Designing a nanobody against a Clostridium SIS domain

An arginine on one of the target's helices is the landmark of this site, offering both a positive charge and hydrogen-bond donors. The site also takes in a leucine and phenylalanine pair, the start of another helix, and a strand with backbone available for pairing. The target is an SIS domain-containing protein from Clostridium, possibly just one domain of it, and the binder is a nanobody (VHH).

Target sequence: MEIMKERDFYDVFELVEKADKNYVYGSGAVQKNAAKDLKRSMIFGNKLIYVIEGREETNIILDALSSKDIFFLLSLSGNNLFMNEFAQKLKEKDVKIISITQVGNNELASISDISLQFYTHPISVGENKTKLYSTTQFFLINQILLLKYLEYR

Starting nanobody: QVQLAESGGGLVQAGGSLRLSCAASGRIGSIDSMGWFRQAPGKERDFVAGIEWEGGSTYYADSVKGRFTITRDNYKNTLYLQMDSLKPEDTAVYYCKGEFDYPPYGLHLEVWGQGTLVTVSS

Here is the predicted structure of the unmutated complex.
């Protein structure tokens, strides 16, 4: 998290301020909780972010989106197949994408306009085949974004 | 803990069929996705097919599209791969992978199975 605390988020906040609407979507159950937390956190900064929860809502919202909108996409691995299909559709509509993933090369980061990455060291449980990740870092990134946004505005 | 158990591999003639199964057991939580990967001798592990668990969207590598069908049984937490029109180049160890979420604890789990060998003879 030290790298994220030192990052200048001016690029993120310029997109957020210029956008007509800001949206957030999380790929799995824990990322969906983090998406709701981002919305809640940014309300303190007087910034509304619309949470899109279900895959059906992503299909519905696509018809209403334009290049004036931005989407935060939260995915731990950055290689979730549905998320990346959705991200490609967003790119086709020139919607700006701000992704939050773990550190590394991943498809979501490669197609995003801005890629925010955090380190999460998985532990191996039992055999080397099982990796367990903490997702608390999404909530820490959300808090850093809020604090930095309060400084920006 | 979650375990993944693959079954259904074996030796089959080219043009034949096999059906792989992968049963998830243990403290499963919320299944995010499951899929199949394969590793031929001397090669890296490649994606074969995947399914987004809640919505049921399926994804296939180009090399298997139209020949392989991925399905799931939500009640049994079991993933299937129907492999038709098998070719010698499909010979590999097939691995099941699962991604599981535990929202009350803020945890995400990646699990691989032990693998099941599929051999397609010409």

All structures and binding outcomes here are computed predictions, with no experimental measurement behind them. Residues are numbered sequentially along each chain, so the nanobody's numbers follow no antibody scheme.

In the starting model, CDR2 faces the target's R55, L81 and F82, with binder E52 forming a salt bridge to R55. CDR3 lays D101 and P103 against target A29 and V30. Binder residues 106 to 112 then run antiparallel to target T135 through K129, joined by backbone hydrogen bonds. Each trial is made from the baseline, the best design so far, and compared with it.

Trial 1. Relative to the baseline, G55N in CDR2 together with D101P in CDR3 makes the predicted interaction much weaker. Binder G55 only grazes target R55, while D101 hydrogen-bonds to the backbone of target A29 and rests against A29 and V30. The variant cannot be placed reliably on the target, so there are no new contacts to read. Proline cannot reproduce aspartate's side-chain hydrogen bond, and losing a glycine can strain a turn, but the two effects cannot be separated. Neither substitution is kept.

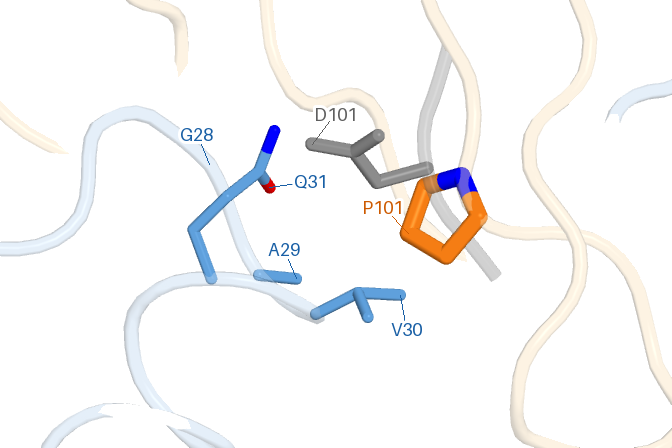
D101P near target G28, A29, V30 and Q31, with the old side chain in gray, the new one in orange and target residues in blue. Only one of the repeated predictions is pictured each time, with dashes for its possible hydrogen bonds; the description keeps to bonds found in a majority of the models.

Trial 2. Adding P103L to CDR3 should make binding much weaker. The proline sits against target A29 and V30, and with leucine there the model finds no convincing binding arrangement. Both side chains are nonpolar, so I infer that proline's compact shape, or the restraint it puts on the loop, is what counts. P103 stays.

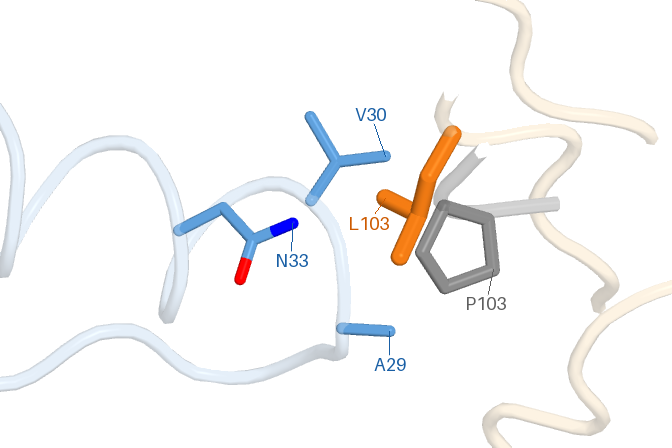
P103L beside target A29, V30 and N33.

Trial 3. With G106N in CDR3, the binder is predicted to hold the target more tightly. Glycine bonds to target T135 through its backbone alone. Asparagine preserves those bonds, adds a hydrogen bond to target T136, and leans against T136 and F139. Farther along, binder V111 gains contact with target T130, while W112 loses its backbone bond to target K129. A neutral amide probably suits this spot because it can engage a polar partner without bringing a charge near the aromatic ring. G106N enters the baseline.

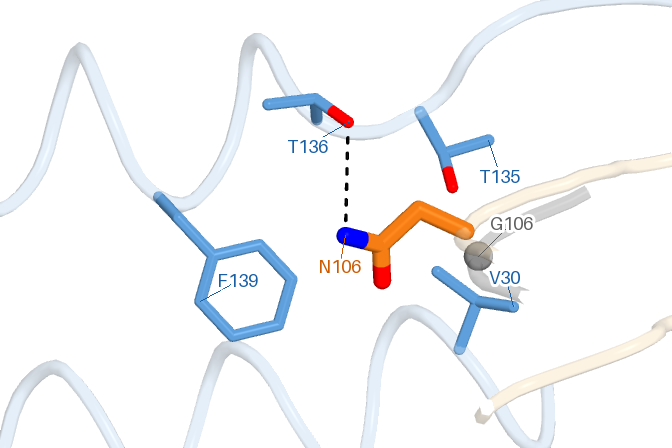
G106N among target V30, T135, T136 and F139.

Trial 4. Compared with the baseline, P103F weakens the predicted interaction. Phenylalanine keeps contact with target V30 but exchanges A29 for N33, while binder D101 picks up contact with A29. The larger ring apparently cannot sit where proline does, and it also frees the backbone from proline's constraint. The substitution is dropped.

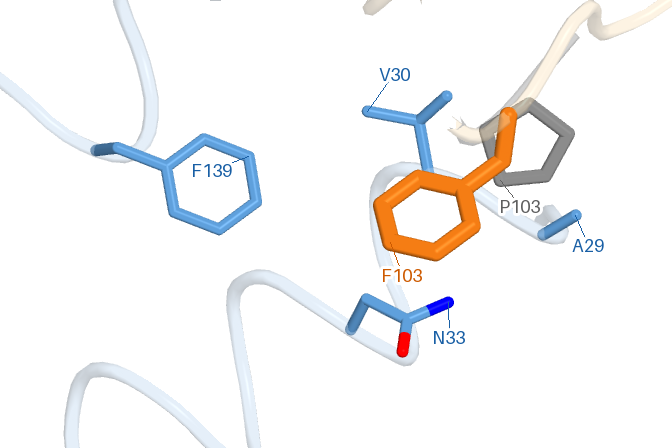
P103F with target A29, V30, N33 and F139.

Trial 5. Introducing I28T in CDR1 should leave binding about the same. Neither isoleucine nor threonine makes a lasting contact with the target, which probably explains why the change in polarity matters so little. Binder V111 loses its contact with target T130, at no evident cost. I28 is retained.

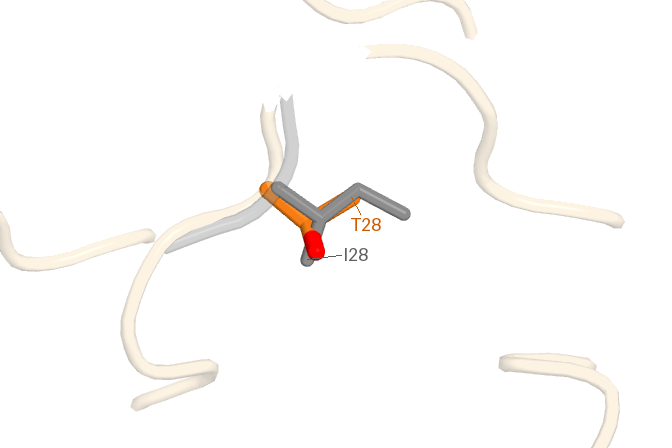
I28T, with no target residue close enough to be drawn.

Trial 6. Once L109V is made in CDR3, the binder is expected to bind more tightly. Leucine lies against target T130 and L132, whereas the shorter valine only brushes T130, K131 and L132. Binder W112 regains its backbone bond to target K129, though N106 loses contact with target F139 and V111 with T130. Side-chain packing does not explain the gain. Valine is β-branched and favors an extended backbone, so it may help this stretch pair with the target's strand. L109V is carried forward.

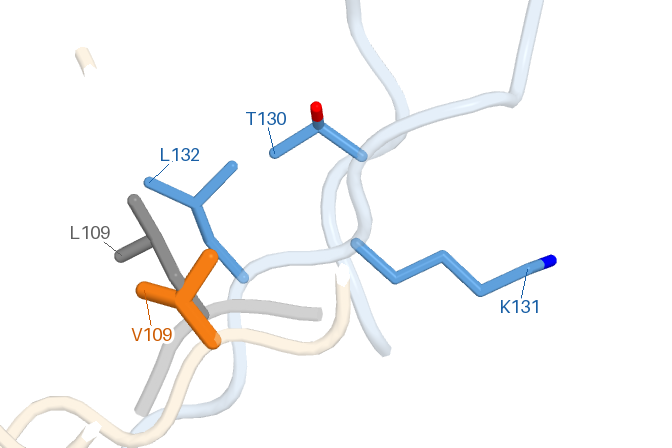
L109V alongside target T130, K131 and L132.

Trial 7. Against the baseline, S57T in CDR2 strengthens the predicted interaction. Serine hydrogen-bonds to target R55 in the starting model but has no persistent contact in the current one, and threonine restores that bond. Binder E52 also gains hydrogen bonds to the backbone of target L81 and F82 and settles against L81. In exchange, binder F47 loses contact with L81, and Y59 no longer nestles against F82. The extra methyl group plausibly holds the hydroxyl in a useful orientation. S57T joins the baseline.

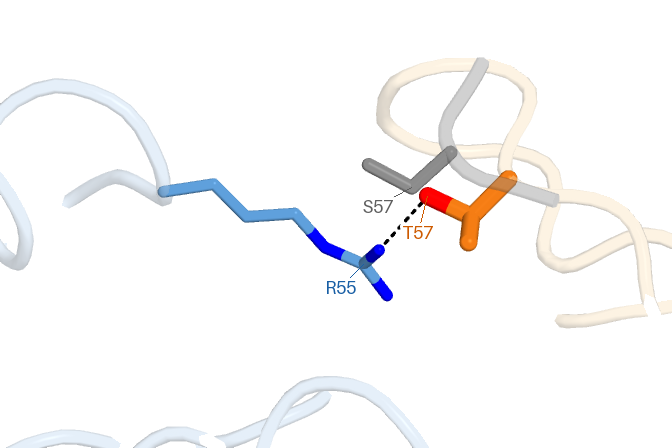
S57T next to target R55.

Trial 8. Adding S30N to CDR1 should make little difference to binding. Serine just reaches target A29, and asparagine makes fuller contact with it, but gains no hydrogen bond. Meanwhile, binder W112 stops resting against target K129. A little more contact at this edge seems to be worth little, and S30 stays.

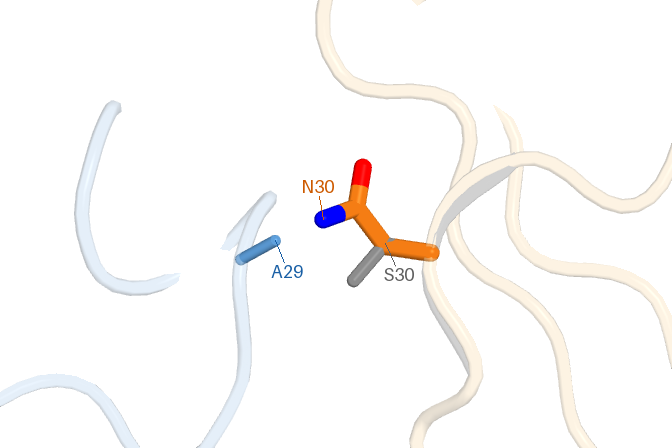
S30N beside target A29.

Trial 9. Carrying L107Y in CDR3, the binder is predicted to bind far more loosely. Leucine makes only glancing contacts with target V30, Y133, S134 and T135. Tyrosine lies against target L132, but the neighboring binder N106 loses its hydrogen bond to target T136. The bulky ring may unsettle the start of the paired stretch, costing more than its new contact returns. L107 is retained.

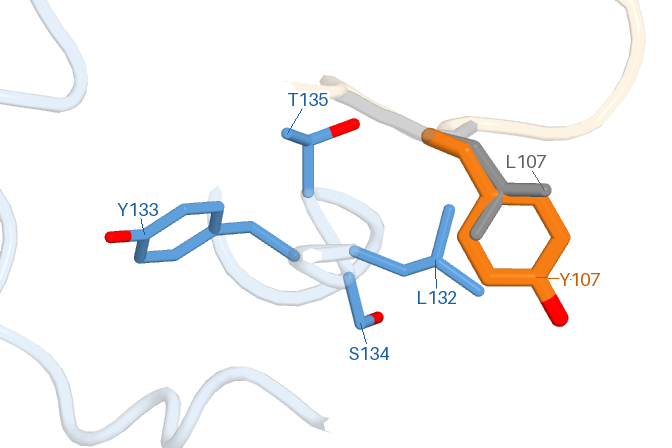
L107Y near target L132, Y133, S134 and T135.

Trial 10. Relative to the baseline, I31T in CDR1 combined with V109L in CDR3 makes the predicted interaction much weaker. Binder I31 has no regular target contact, whereas threonine bonds to the backbone of target A29 and touches K32. Leucine 109 again lies against target T130 and L132, and binder F47 and Q114 gain contact with target L81 and K129, respectively. However, binder E52 loses its packing against L81 and its bonds to the L81 and F82 backbone. Undoing L109V is a reasonable suspect given trial 6, but the share due to I31T is unknown. Both are discarded.

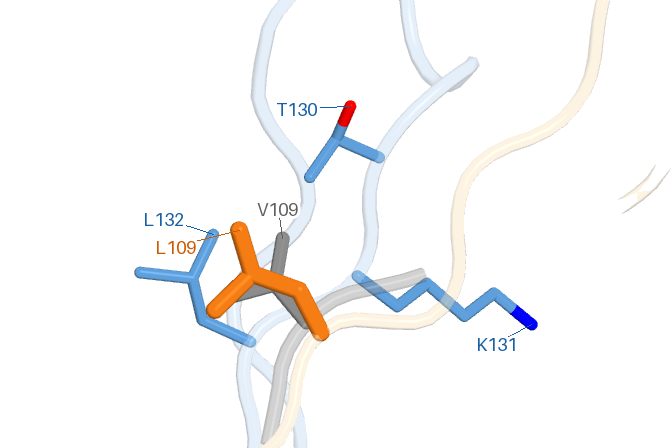
V109L alongside target T130, K131 and L132.

Trial 11. Putting L107F into the binder should make binding weaker. Like tyrosine, phenylalanine trades leucine's light contacts for packing against target L132. Binder E52 gains a hydrogen bond to target N80, and W112 loses its packing against target K129. This time the bond from binder N106 to target T136 survives, which may be why the penalty is smaller. Aromatic bulk seems unwelcome here even without the hydroxyl, and leucine stays.

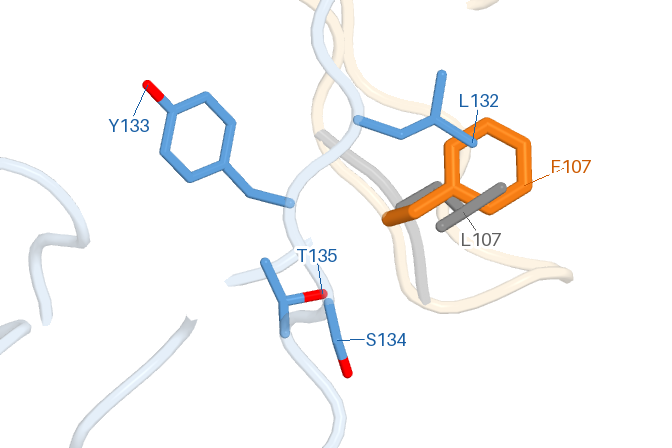
L107F near target L132, Y133, S134 and T135.

Trial 12. With N106Q, the binder is expected to bind much as before. Glutamine reproduces asparagine's backbone bonds to target T135, its hydrogen bond to T136, and its contact with T136 and F139. The amide appears to matter more than the length of the chain carrying it. The baseline keeps N106.

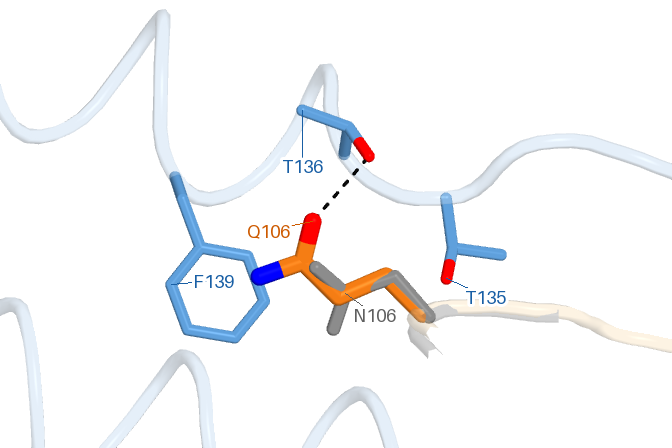
N106Q with target T135, T136 and F139.

Trial 13. Compared with the baseline, P103Y weakens the predicted interaction. Tyrosine behaves like phenylalanine, touching target V30 and N33 while giving up A29, and its hydroxyl finds no hydrogen-bond partner on the target. Binder W112 also loses its packing against target K129. Leucine and both aromatics fall short here, which points to proline's small, rigid ring as the useful feature. P103 remains.

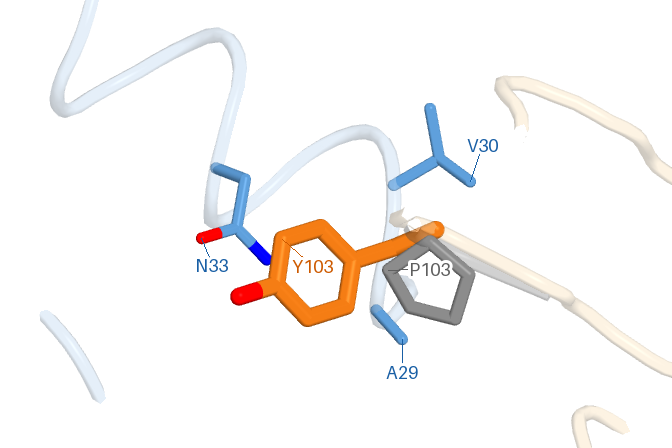
P103Y beside target A29, V30 and N33.

Trial 14. Adding Y59M in CDR2 and V111H in CDR3 should make binding tighter. Methionine keeps tyrosine's contact with target L81 but gives up its hydrogen bond to the F82 backbone. Histidine replaces valine's nonpolar contact with target T130 by a hydrogen bond, and binder E52 gains one to target N80. A flexible nonpolar chain suits a leucine, and an imidazole suits a threonine, but neither substitution is tested alone, so the credit belongs to the pair. Both are carried forward.

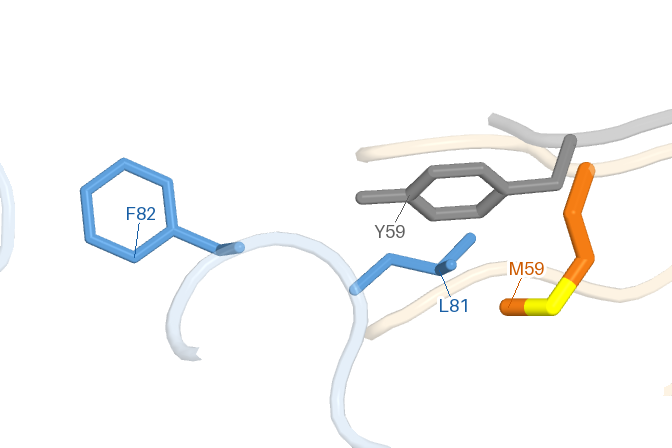
Y59M next to target L81 and F82.

Trial 15. Once N106D is made, the binder is predicted to bind far more loosely. Aspartate keeps the backbone bonds to target T135 and still touches T136, but loses the T136 hydrogen bond and the contact with F139. In CDR2, binder E52 loses its contacts with target N80 and its bond to the L81 backbone. Since aspartate is nearly the same shape as asparagine, the likely cause is its negative charge or the missing amide donor. N106 stays.

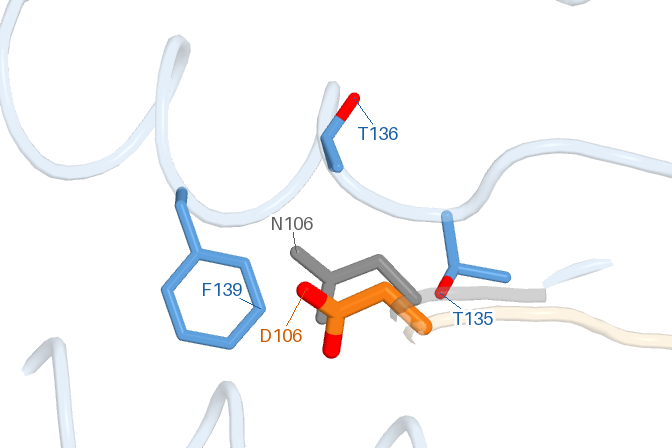
N106D with target T135, T136 and F139.

The best design overall is the one from trial 14, carrying S57T, Y59M, G106N, L109V and V111H. It is predicted to bind much more strongly than the starting nanobody, with a confidently modelled interface.

Final nanobody: QVQLAESGGGLVQAGGSLRLSCAASGRIGSIDSMGWFRQAPGKERDFVAGIEWEGGTTMYADSVKGRFTITRDNYKNTLYLQMDSLKPEDTAVYYCKGEFDYPPYNLHVEHWGQGTLVTVSS

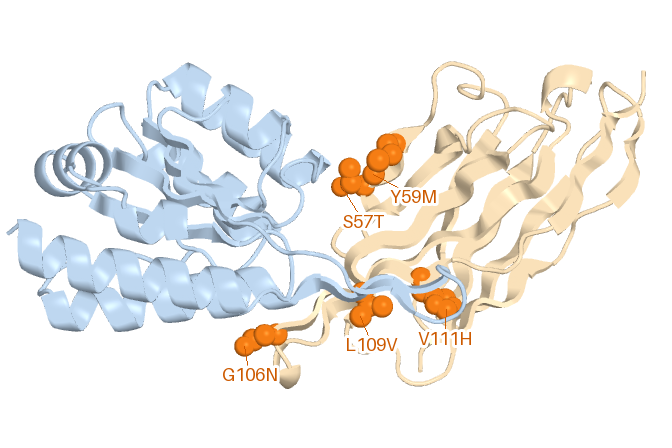
The whole final complex, with the target in pale blue, the binder in pale orange and side chains that differ from the start as orange spheres.

For this target, the predictions favor a CDR3 that pairs backbone to backbone with target T135, Y133, K131 and K129, through binder 106, 108, 110 and 112. Position 106 does best with a neutral amide, asparagine or glutamine, facing target T136 and F139. Leucine is preferred at 107 and valine at 109, while binder H108 lies against target L76 and Y133. At target A29 and V30, the models favor keeping binder P103, with D101 beside it bonding to the target backbone.

In CDR2, the favored arrangement gives target R55 a carboxylate from binder E52 and a hydroxyl from T57, while binder E54 forms a salt bridge with target K32. Methionine at 59, against target L81, and histidine at 111, bonded to target T130, are favored as a pair. The single CDR1 substitutions at 28 and 30 make little predicted difference. The predictions argue against aspartate at 106, aromatic rings at 107, larger side chains in place of P103, and the combinations G55N with D101P and I31T with V109L.